Side-chain preferences of a nanobody modelled against a TonB-like protein

The nanobody covered two neighbouring features of a TonB-like protein from Flavobacterium: a helix displaying tyrosines among charged residues, and the exposed edge of a strand near the C-terminus. None of the binders was made or assayed, and all structures and outcomes are computed predictions.

Target sequence: MKKLIFFILLFSVTFGQNKKEVTKEEKIYNQNELDETAHYIDGKDLLYAKIYRNYKNPTALEKNDITRCSIAISFTIEKNGKISNLKSIRDCGLGSGEEAIRVLKSIKGWKPGRIKNKAVRSSYIISIHLRNLE

Starting nanobody: QVQLVESGGGSVQAGGSLRLSCAASGVTSSINDMGWFRQAPGKQREFVAAIRWKSGNTYYADSVKGRFTITRDNAKNTMYLQMDSLKPEDTAVYYCNAFRIDEDLWLYFYWGQGTQVTVSS

The two are predicted to dock like this:
Amino acid sequence: MKKLIFFILLFSVTFGQNKKEVTKEEKIYNQNELDETAHYIDGKDLLYAKIYRNYKNPTALEKNDITRCSIAISFTIEKNGKISNLKSIRDCGLGSGEEAIRVLKSIKGWKPGRIKNKAVRSSYIISIHLRNLE
Amino acid sequence: QVQLVESGGGSVQAGGSLRLSCAASGVTSSINDMGWFRQAPGKQREFVAAIRWKSGNTYYADSVKGRFTITRDNAKNTMYLQMDSLKPEDTAVYYCNAFRIDEDLWLYFYWGQGTQVTVSS
């Protein structure tokens, strides 16, 4: 009887530890809250040139003669310059948002935003307005 | 409006060389980059090389780095692709491309008609 009670208490402790480990996350700041904004190290022109070189127009857009597409992707720029939490806010469907996310995931060289000279996590939105895709 | 005209494609044996040319005309003062893409049968179009028009900085796909050289002649508004050590897998239609970005971040792509490159083993 005393051994059974000890076994139940062990399960409770383990479960409680796992809940605590999952619940904490550092704040994600908006760009307007930063002393220094997050940005791509080589500037916008080179960022968009990288996007252009790697963006593959989805076959379904081609088959439907869609030659213009406005895409907006949100993501987190982490304290170490990696990006996460990529999601499409606006796209043309037919794989256009997914392709933009694939291309953005391949781009390195983000600089984190800063508050009082310390790197912080921040939310970033990129707009990609494509014309004459073919 | 930008117009692009490719030339210099053809057939060559593996290990050989070809030089492609692309002449740009029309409203060319706002071009950011010019480059080459290629498309093999049954494959998606892929990036080959680009040059930043003002700075002259060059960029290459990993598959062609060290074998292909992109250059420009600003006086003629012409871009060149020197292709050395050609392999059968380089067989494709090669498209000249120009890229412009405007103040509202619209990305404009201008395409040539393409030129065939065939590399025999």
């Amino acid at each position: 009887m005393k051994k059974l009670i000890f076994f139940i208490l062990l399960f409770s402790v383990t479960f409680g530890q796992n809940k605590k480990e999952v619940t904490k996350e550092e704040k994600i700041y908006n760009q307007n809250e930063l002393d220094e904004t997050a940005h791509y190290i080589d500037g916008k022109d080179l960022l968009y040139a990288k996007i252009y070189r790697n963006y593959k127009n989805p076959t379904a857009l081609e088959k439907n003669d869609i030659t213009r597409c406005s895409i907006a992707i949100s993501f987190t720029i982490e304290k170490n310059g990696k990006i996460s939490n990529l999601k499409s806010i606006r796209d043309c469907g037919l794989g256009s948002g997914e392709e933009a996310i694939r291309v953005l995931k391949s781009i390195k060289g983000w600089k984190p935003g800063r508050i009082k000279n310390k790197a912080v996590r921040s939310s970033y939105i990129i707009s990609i307005h494509l014309r004459n895709l073919e | 409006q930008v117009q692009l005209v490719e030339s210099g494609g053809g057939s060559v044996q593996a290990g050989g060389s070809l030089r492609l040319s692309c002449a740009a005309s029309g409203v060319t003062s706002s071009i950011n980059d010019m480059g080459w893409f290629r498309q093999a049968p049954g494959k998606q179009r892929e990036f080959v090389a680009a040059i930043r028009w003002k700075s002259g900085n060059t960029y290459y796909a990993d598959s062609v780095k060290g074998r292909f050289t992109i250059t420009r002649d600003n006086a003629k508004n012409t871009m060149y692709l020197q292709m050395d050590s050609l392999k059968p897998e380089d067989t494709a239609v090669y498209y000249c491309n120009a890229f412009r970005i405007d103040e509202d971040l619209w990305l404009y792509f201008y395409w040539g008609q393409g030129t065939q490159v065939t590399v025999s083993s």

Residues are numbered sequentially along each chain, not by an antibody scheme. At the start, CDR3 residues L107 and F109 hydrogen-bonded through their backbones to the target strand at H129 and R131, while their side chains lay against target Y48, Y52 and L130. Binder D33, F37, F47 and Y59 surrounded target R53. Each mutant was derived from the parent, meaning the best design at that point.

1. L107I was predicted to be unfavorable for binding. The CDR3 leucine had bridged target Y48 and L130 while pairing with the strand. Isoleucine branches closer to the backbone and may have fitted less well, but the mutant could not be placed reliably, so its contacts were unknown. The starting design remained the parent.

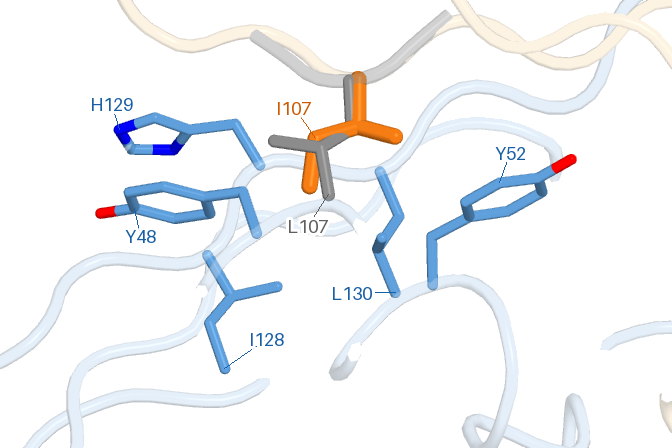
L107I is shown with the old side chain in gray, the new one in orange, and target Y48, Y52 and L130 in blue. Each close-up shows one of several predicted models, with close polar atoms joined by dashes; the text counts only contacts that most of the models share.

2. With I101L/L105Y present, the binder's predicted hold on the target tightened greatly. Both CDR3 positions had touched only target Y48. Keeping that contact, L101 also reached target D45 and Y105 reached target K44, while binder L107 gained target Y52. Broader coverage of the helix probably helped, although neither swap was tested alone. This mutant became the parent.

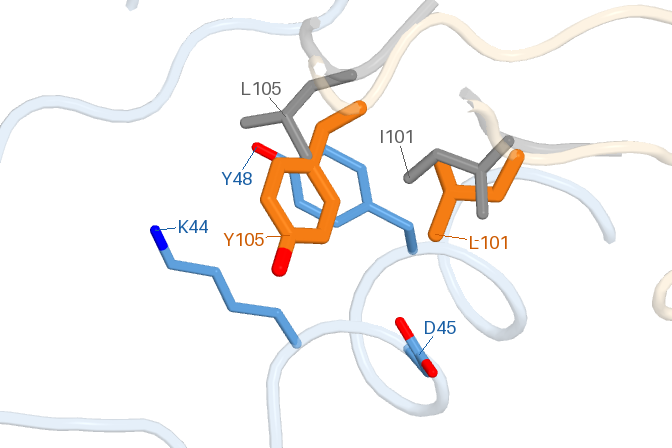
I101L/L105Y is shown beside target K44, D45 and Y48.

3. The binder bearing D33E/L107I was expected to stick less well than the parent. In CDR1, the longer glutamate turned a marginal contact with target R53 into a salt bridge, but binder R52 also came near that like charge. I107 kept the strand pairing and lost target I51. Repulsion or poorer packing could have been responsible, and both swaps were dropped.

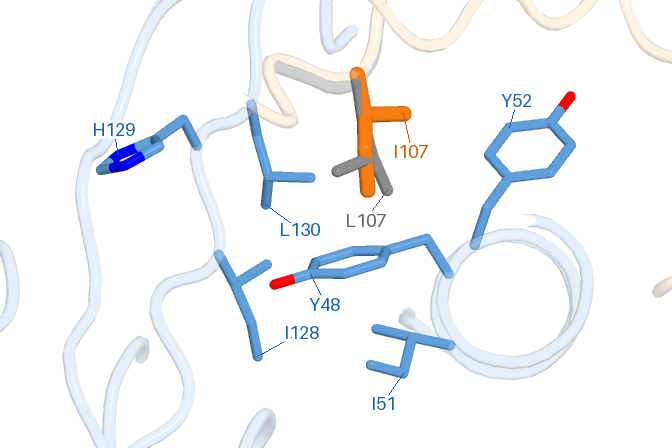
L107I is shown among target Y48, I51, Y52 and L130.

4. The Y105G/W106S mutant was modelled as a much weaker binder than the parent. These CDR3 rings had covered target K44 and Y48, and H129 and R131, respectively. Glycine offered a backbone hydrogen bond to Y48, and serine only grazed the target. The binder shifted, gaining polar contacts elsewhere but loosening L107, which suggested that at least one ring steadied the loop.

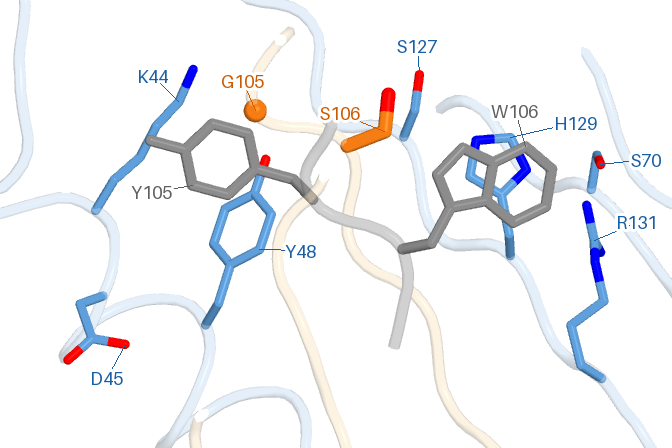
Y105G/W106S is shown with target K44, Y48, H129 and R131.

5. Y59D was examined next, and it greatly diminished predicted binding. The CDR2 tyrosine had rested against target R53, whereas aspartate formed a salt bridge with it, as did binder D33. Charge pairing, which carries a cost in shed water, apparently could not replace a ring lying against the arginine.

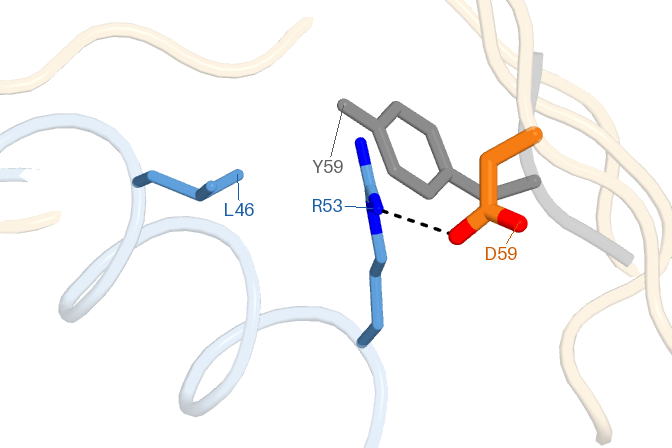
Y59D is shown near target L46 and R53.

6. Y105E was computed to be unfavorable. Glutamate preserved the tyrosine's contacts with target K44 and Y48, adding a salt bridge to the first and a hydrogen bond to the second. The contacts alone did not explain the loss, though a broad ring may cover this patch better than a flexible acid.

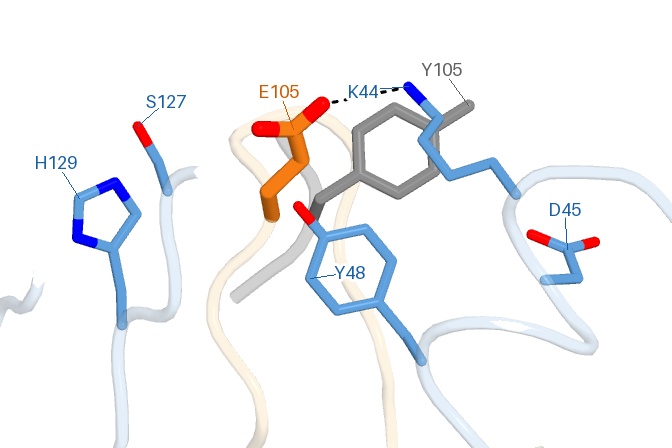
Y105E is shown beside target K44, D45 and Y48.

7. Once L107M was present, the modelled grip on the target tightened markedly. Like leucine, methionine touched target Y48, I51, Y52 and L130 and paired with the strand. Elsewhere, binder A50 gained target R53 and binder F99 lost target A49. With its partners unchanged, the unbranched side chain may simply have settled better between helix and strand. The swap was carried forward.

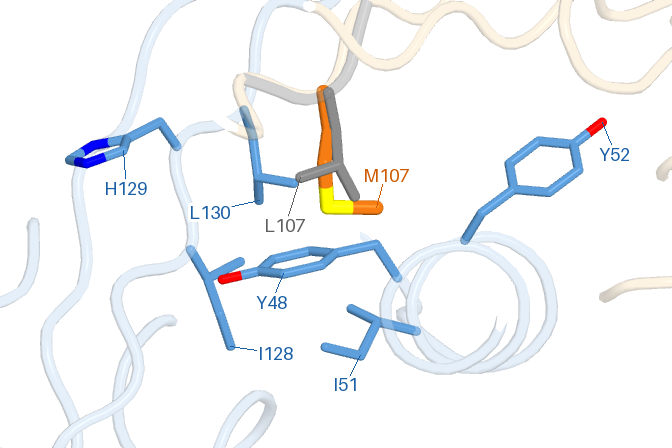
L107M is shown among target Y48, I51, Y52 and L130.

8. The binder bearing Y59F/Y110V was predicted to adhere less well than the parent. F59 still met target R53, and V110 in CDR3 still met target L133, but framework W111 lost its backbone hydrogen bond to L133. The cost of removing the hydroxyl at position 59 could not be separated from that of shrinking position 110.

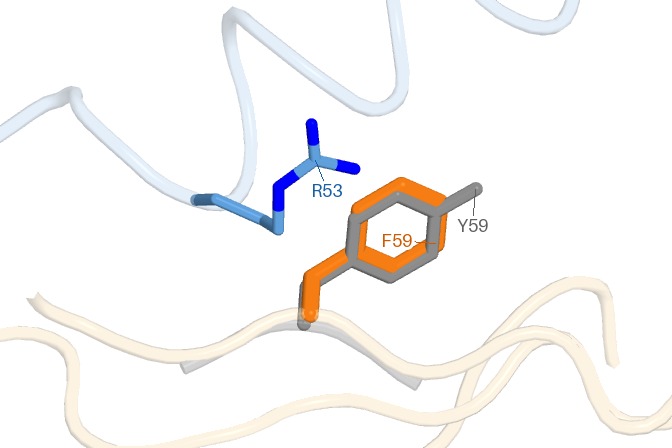
Y59F is shown with target R53.

9. The N97W mutant was, by prediction, a far weaker binder. At the base of CDR3, asparagine had both touched and hydrogen-bonded to target Y52. No dependable arrangement emerged for the mutant, plausibly because tryptophan was too bulky for this polar site.

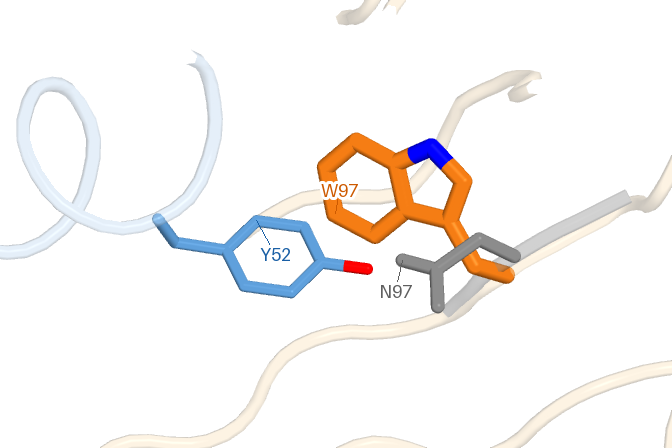
N97W is shown beside target Y52.

10. R52V diminished the expected binding. The long CDR2 arginine had leaned on target L46, whereas valine made no consistent contact with the target. Binder A50 and F99 also lost target R53 and Y48, respectively. Reach therefore seemed to matter more here than hydrophobicity.

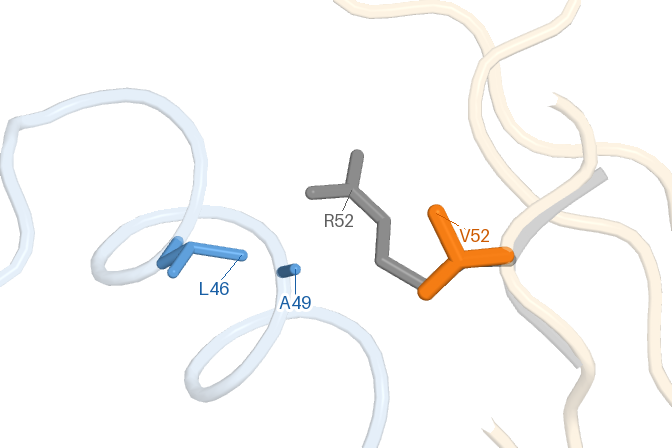
R52V is shown near target L46 and A49.

11. Y105W had essentially no predicted effect. Tryptophan retained target K44 and Y48 and added D45, which binder L101 gave up. Either large aromatic seemed to suit this end of the helix, and the parent kept its tyrosine.

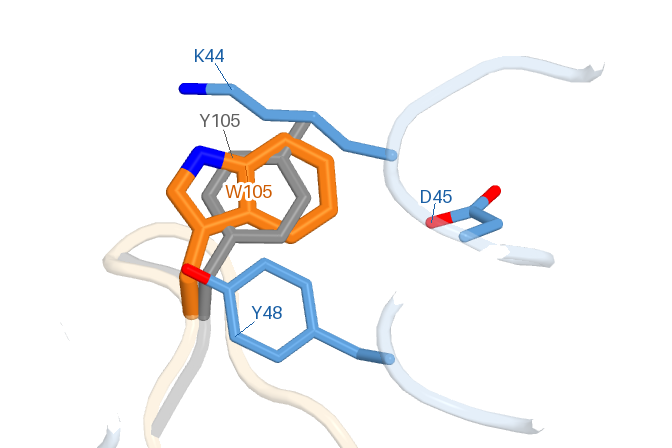
Y105W is shown with target K44, D45 and Y48.

12. With M34F/Y110V present, the computed hold on the target loosened. Position 34 in CDR1 only brushed target Y52 before and after, and position 110 stayed against target L133. However, binder D33 lost target Y52 and binder A50 lost target R53. Y110V had now appeared in two weaker mutants, which cast suspicion on it without isolating its effect.

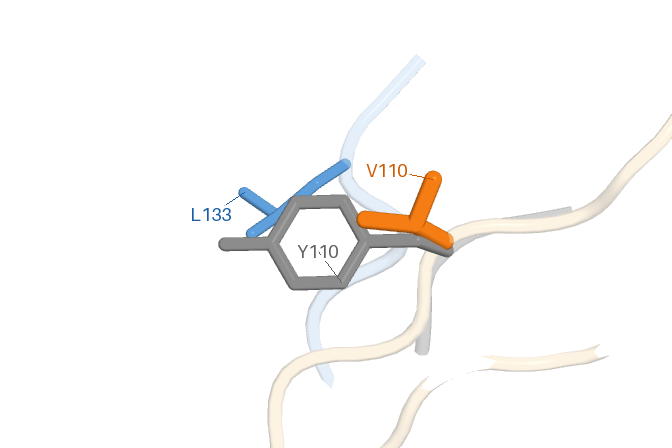
Y110V is shown beside target L133.

13. The binder bearing F99L/F109M was predicted to stick better than the parent. In CDR3, L99 kept target Y52 but left Y48, while M109 kept target Y52, L130 and the strand pairing but left N132. The backbone of binder G35 gained a hydrogen bond to Y52, and binder Y105 and W111 gained packing with target D45 and N132, respectively. Replacing two rigid rings may have let Y52 seat more closely. Both swaps passed into the new parent.

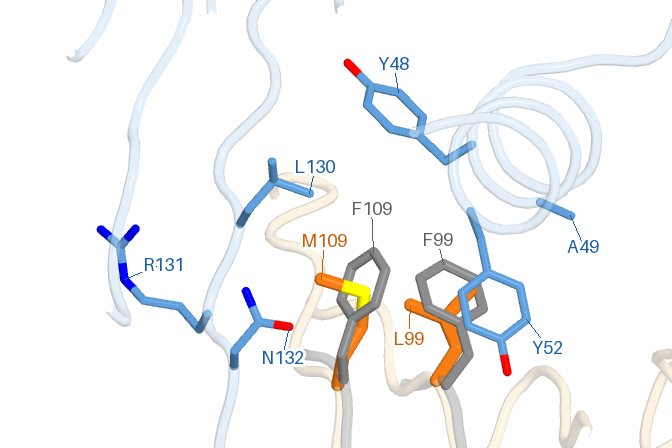
F99L/F109M is shown among target Y48, Y52, L130 and N132.

14. The Y108D mutant was computed to be much the weaker binder. The CDR3 tyrosine had lain along target R131. Aspartate touched target L133 and formed a salt bridge with R131, as did binder D102, but binder D33 and G35 lost target Y52 and binder A50 lost target R53. The new charge pairs apparently did not repay the loss of the ring and these helix contacts.

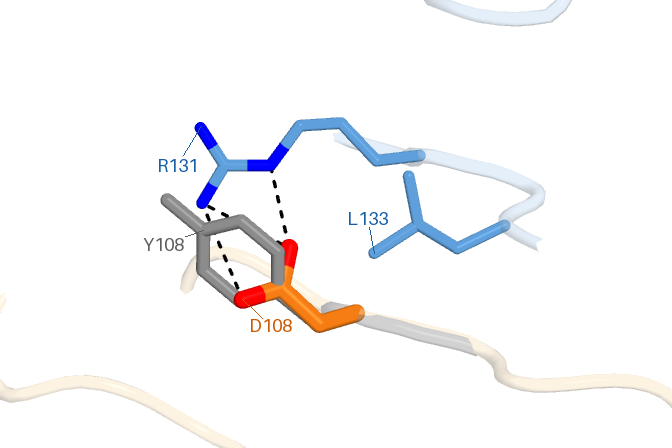
Y108D is shown with target R131 and L133.

15. G35W/M109V sharply diminished modelled binding. G35 in CDR1 had hydrogen-bonded to target Y52, and M109 had spanned target Y52 and L130. The mutant could not be positioned with confidence, so crowding by tryptophan and insufficient reach by valine both remained conjectures.

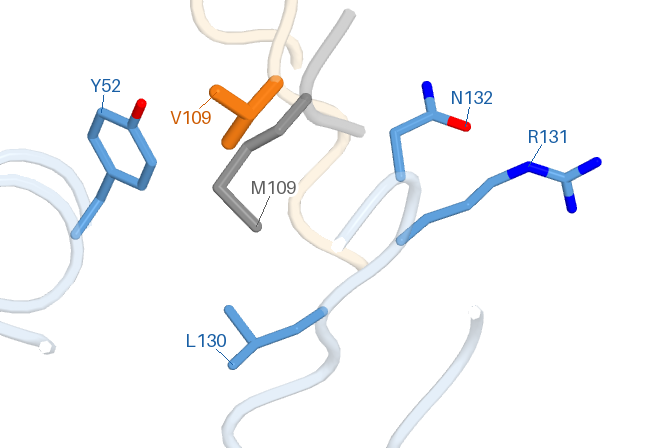
M109V is shown near target Y52, L130, R131 and N132.

16. M109A was predicted to be strongly unfavorable, and again no trustworthy complex emerged. Alanine can in principle make the same backbone hydrogen bonds as methionine, so the result suggested a need for the side chain lying between target Y52 and L130.

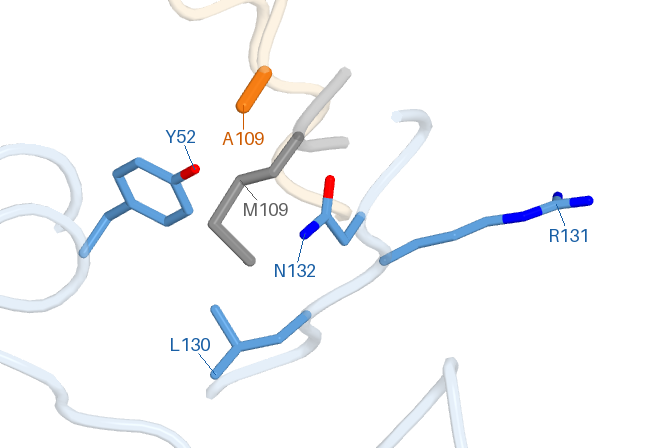
M109A is shown near target Y52, L130, R131 and N132.

17. With Y59W in place, the binder's expected hold loosened. Tryptophan lay against target R53 as tyrosine had, but binder D33 and G35 lost target Y52, and framework Q44 lost its hydrogen bond to the backbone of target N57. The larger ring may have disturbed the seating of the helix.

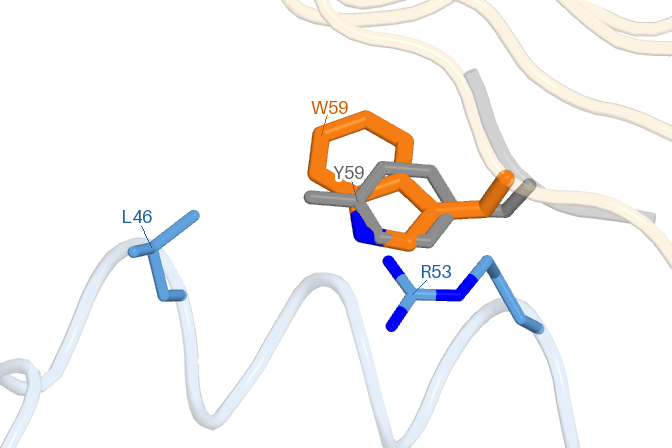
Y59W is shown beside target L46 and R53.

18. The A98G/Y108R mutant was modelled as far weaker than the parent. In CDR3, glycine gave up alanine's faint contact with target Y52, and arginine replaced ring packing on target R131 with a nearby like charge. Binder D33 and F37 traded target Y52 for R53, and G35 lost its hydrogen bond. Repulsion, added loop flexibility or both may have contributed, and the parent was retained.

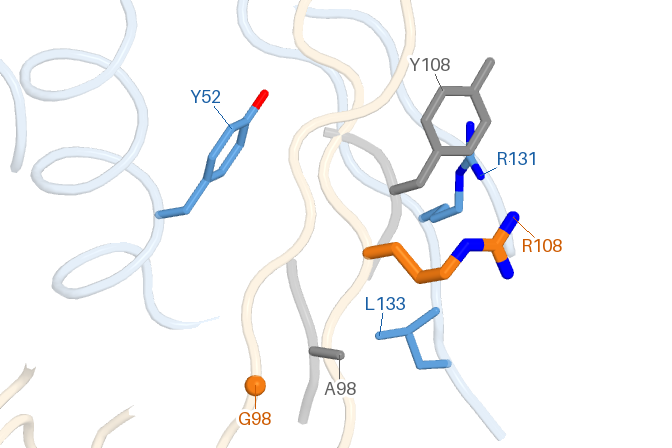
A98G/Y108R is shown with target Y52, R131 and L133.

The best design overall was mutant 13, which carried F99L/I101L/L105Y/L107M/F109M. It was predicted to bind far better than the starting nanobody, and its interface was modelled with confidence.

Final nanobody: QVQLVESGGGSVQAGGSLRLSCAASGVTSSINDMGWFRQAPGKQREFVAAIRWKSGNTYYADSVKGRFTITRDNAKNTMYLQMDSLKPEDTAVYYCNALRLDEDYWMYMYWGQGTQVTVSS

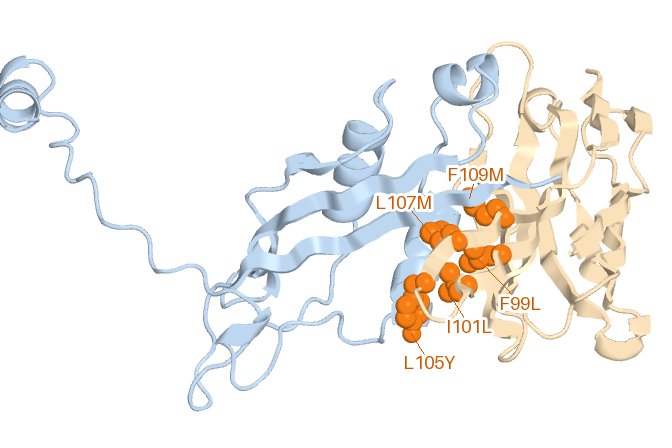
The whole final complex is shown with the target in pale blue, the binder in pale orange and the side chains that differ from the start as orange spheres.

For this target, the predictions favored a CDR3 that paired its backbone with target H129, R131 and L133 while filling the space between strand and helix with long, flexible hydrophobic side chains. Methionine suited binder position 107 and, together with L99, position 109. Target Y52 was central, receiving hydrogen bonds from the small binder residues G35 and N97. Near target K44 and Y48, the models preferred tyrosine or tryptophan at binder position 105, accompanied by L101. They also favored tyrosines at binder positions 59 and 108 against target R53 and R131, and the long binder R52 against target L46.

The predictions argued against isoleucine at 107, alanine at 109, valine at 52 and tryptophan at 59 or 97. Binder G35, W106 and Y110 seemed best left alone, although each was changed only alongside another swap. Most consistently, replacing an interface tyrosine with an acid weakened predicted binding at positions 59, 105 and 108, even though each swap created a salt bridge.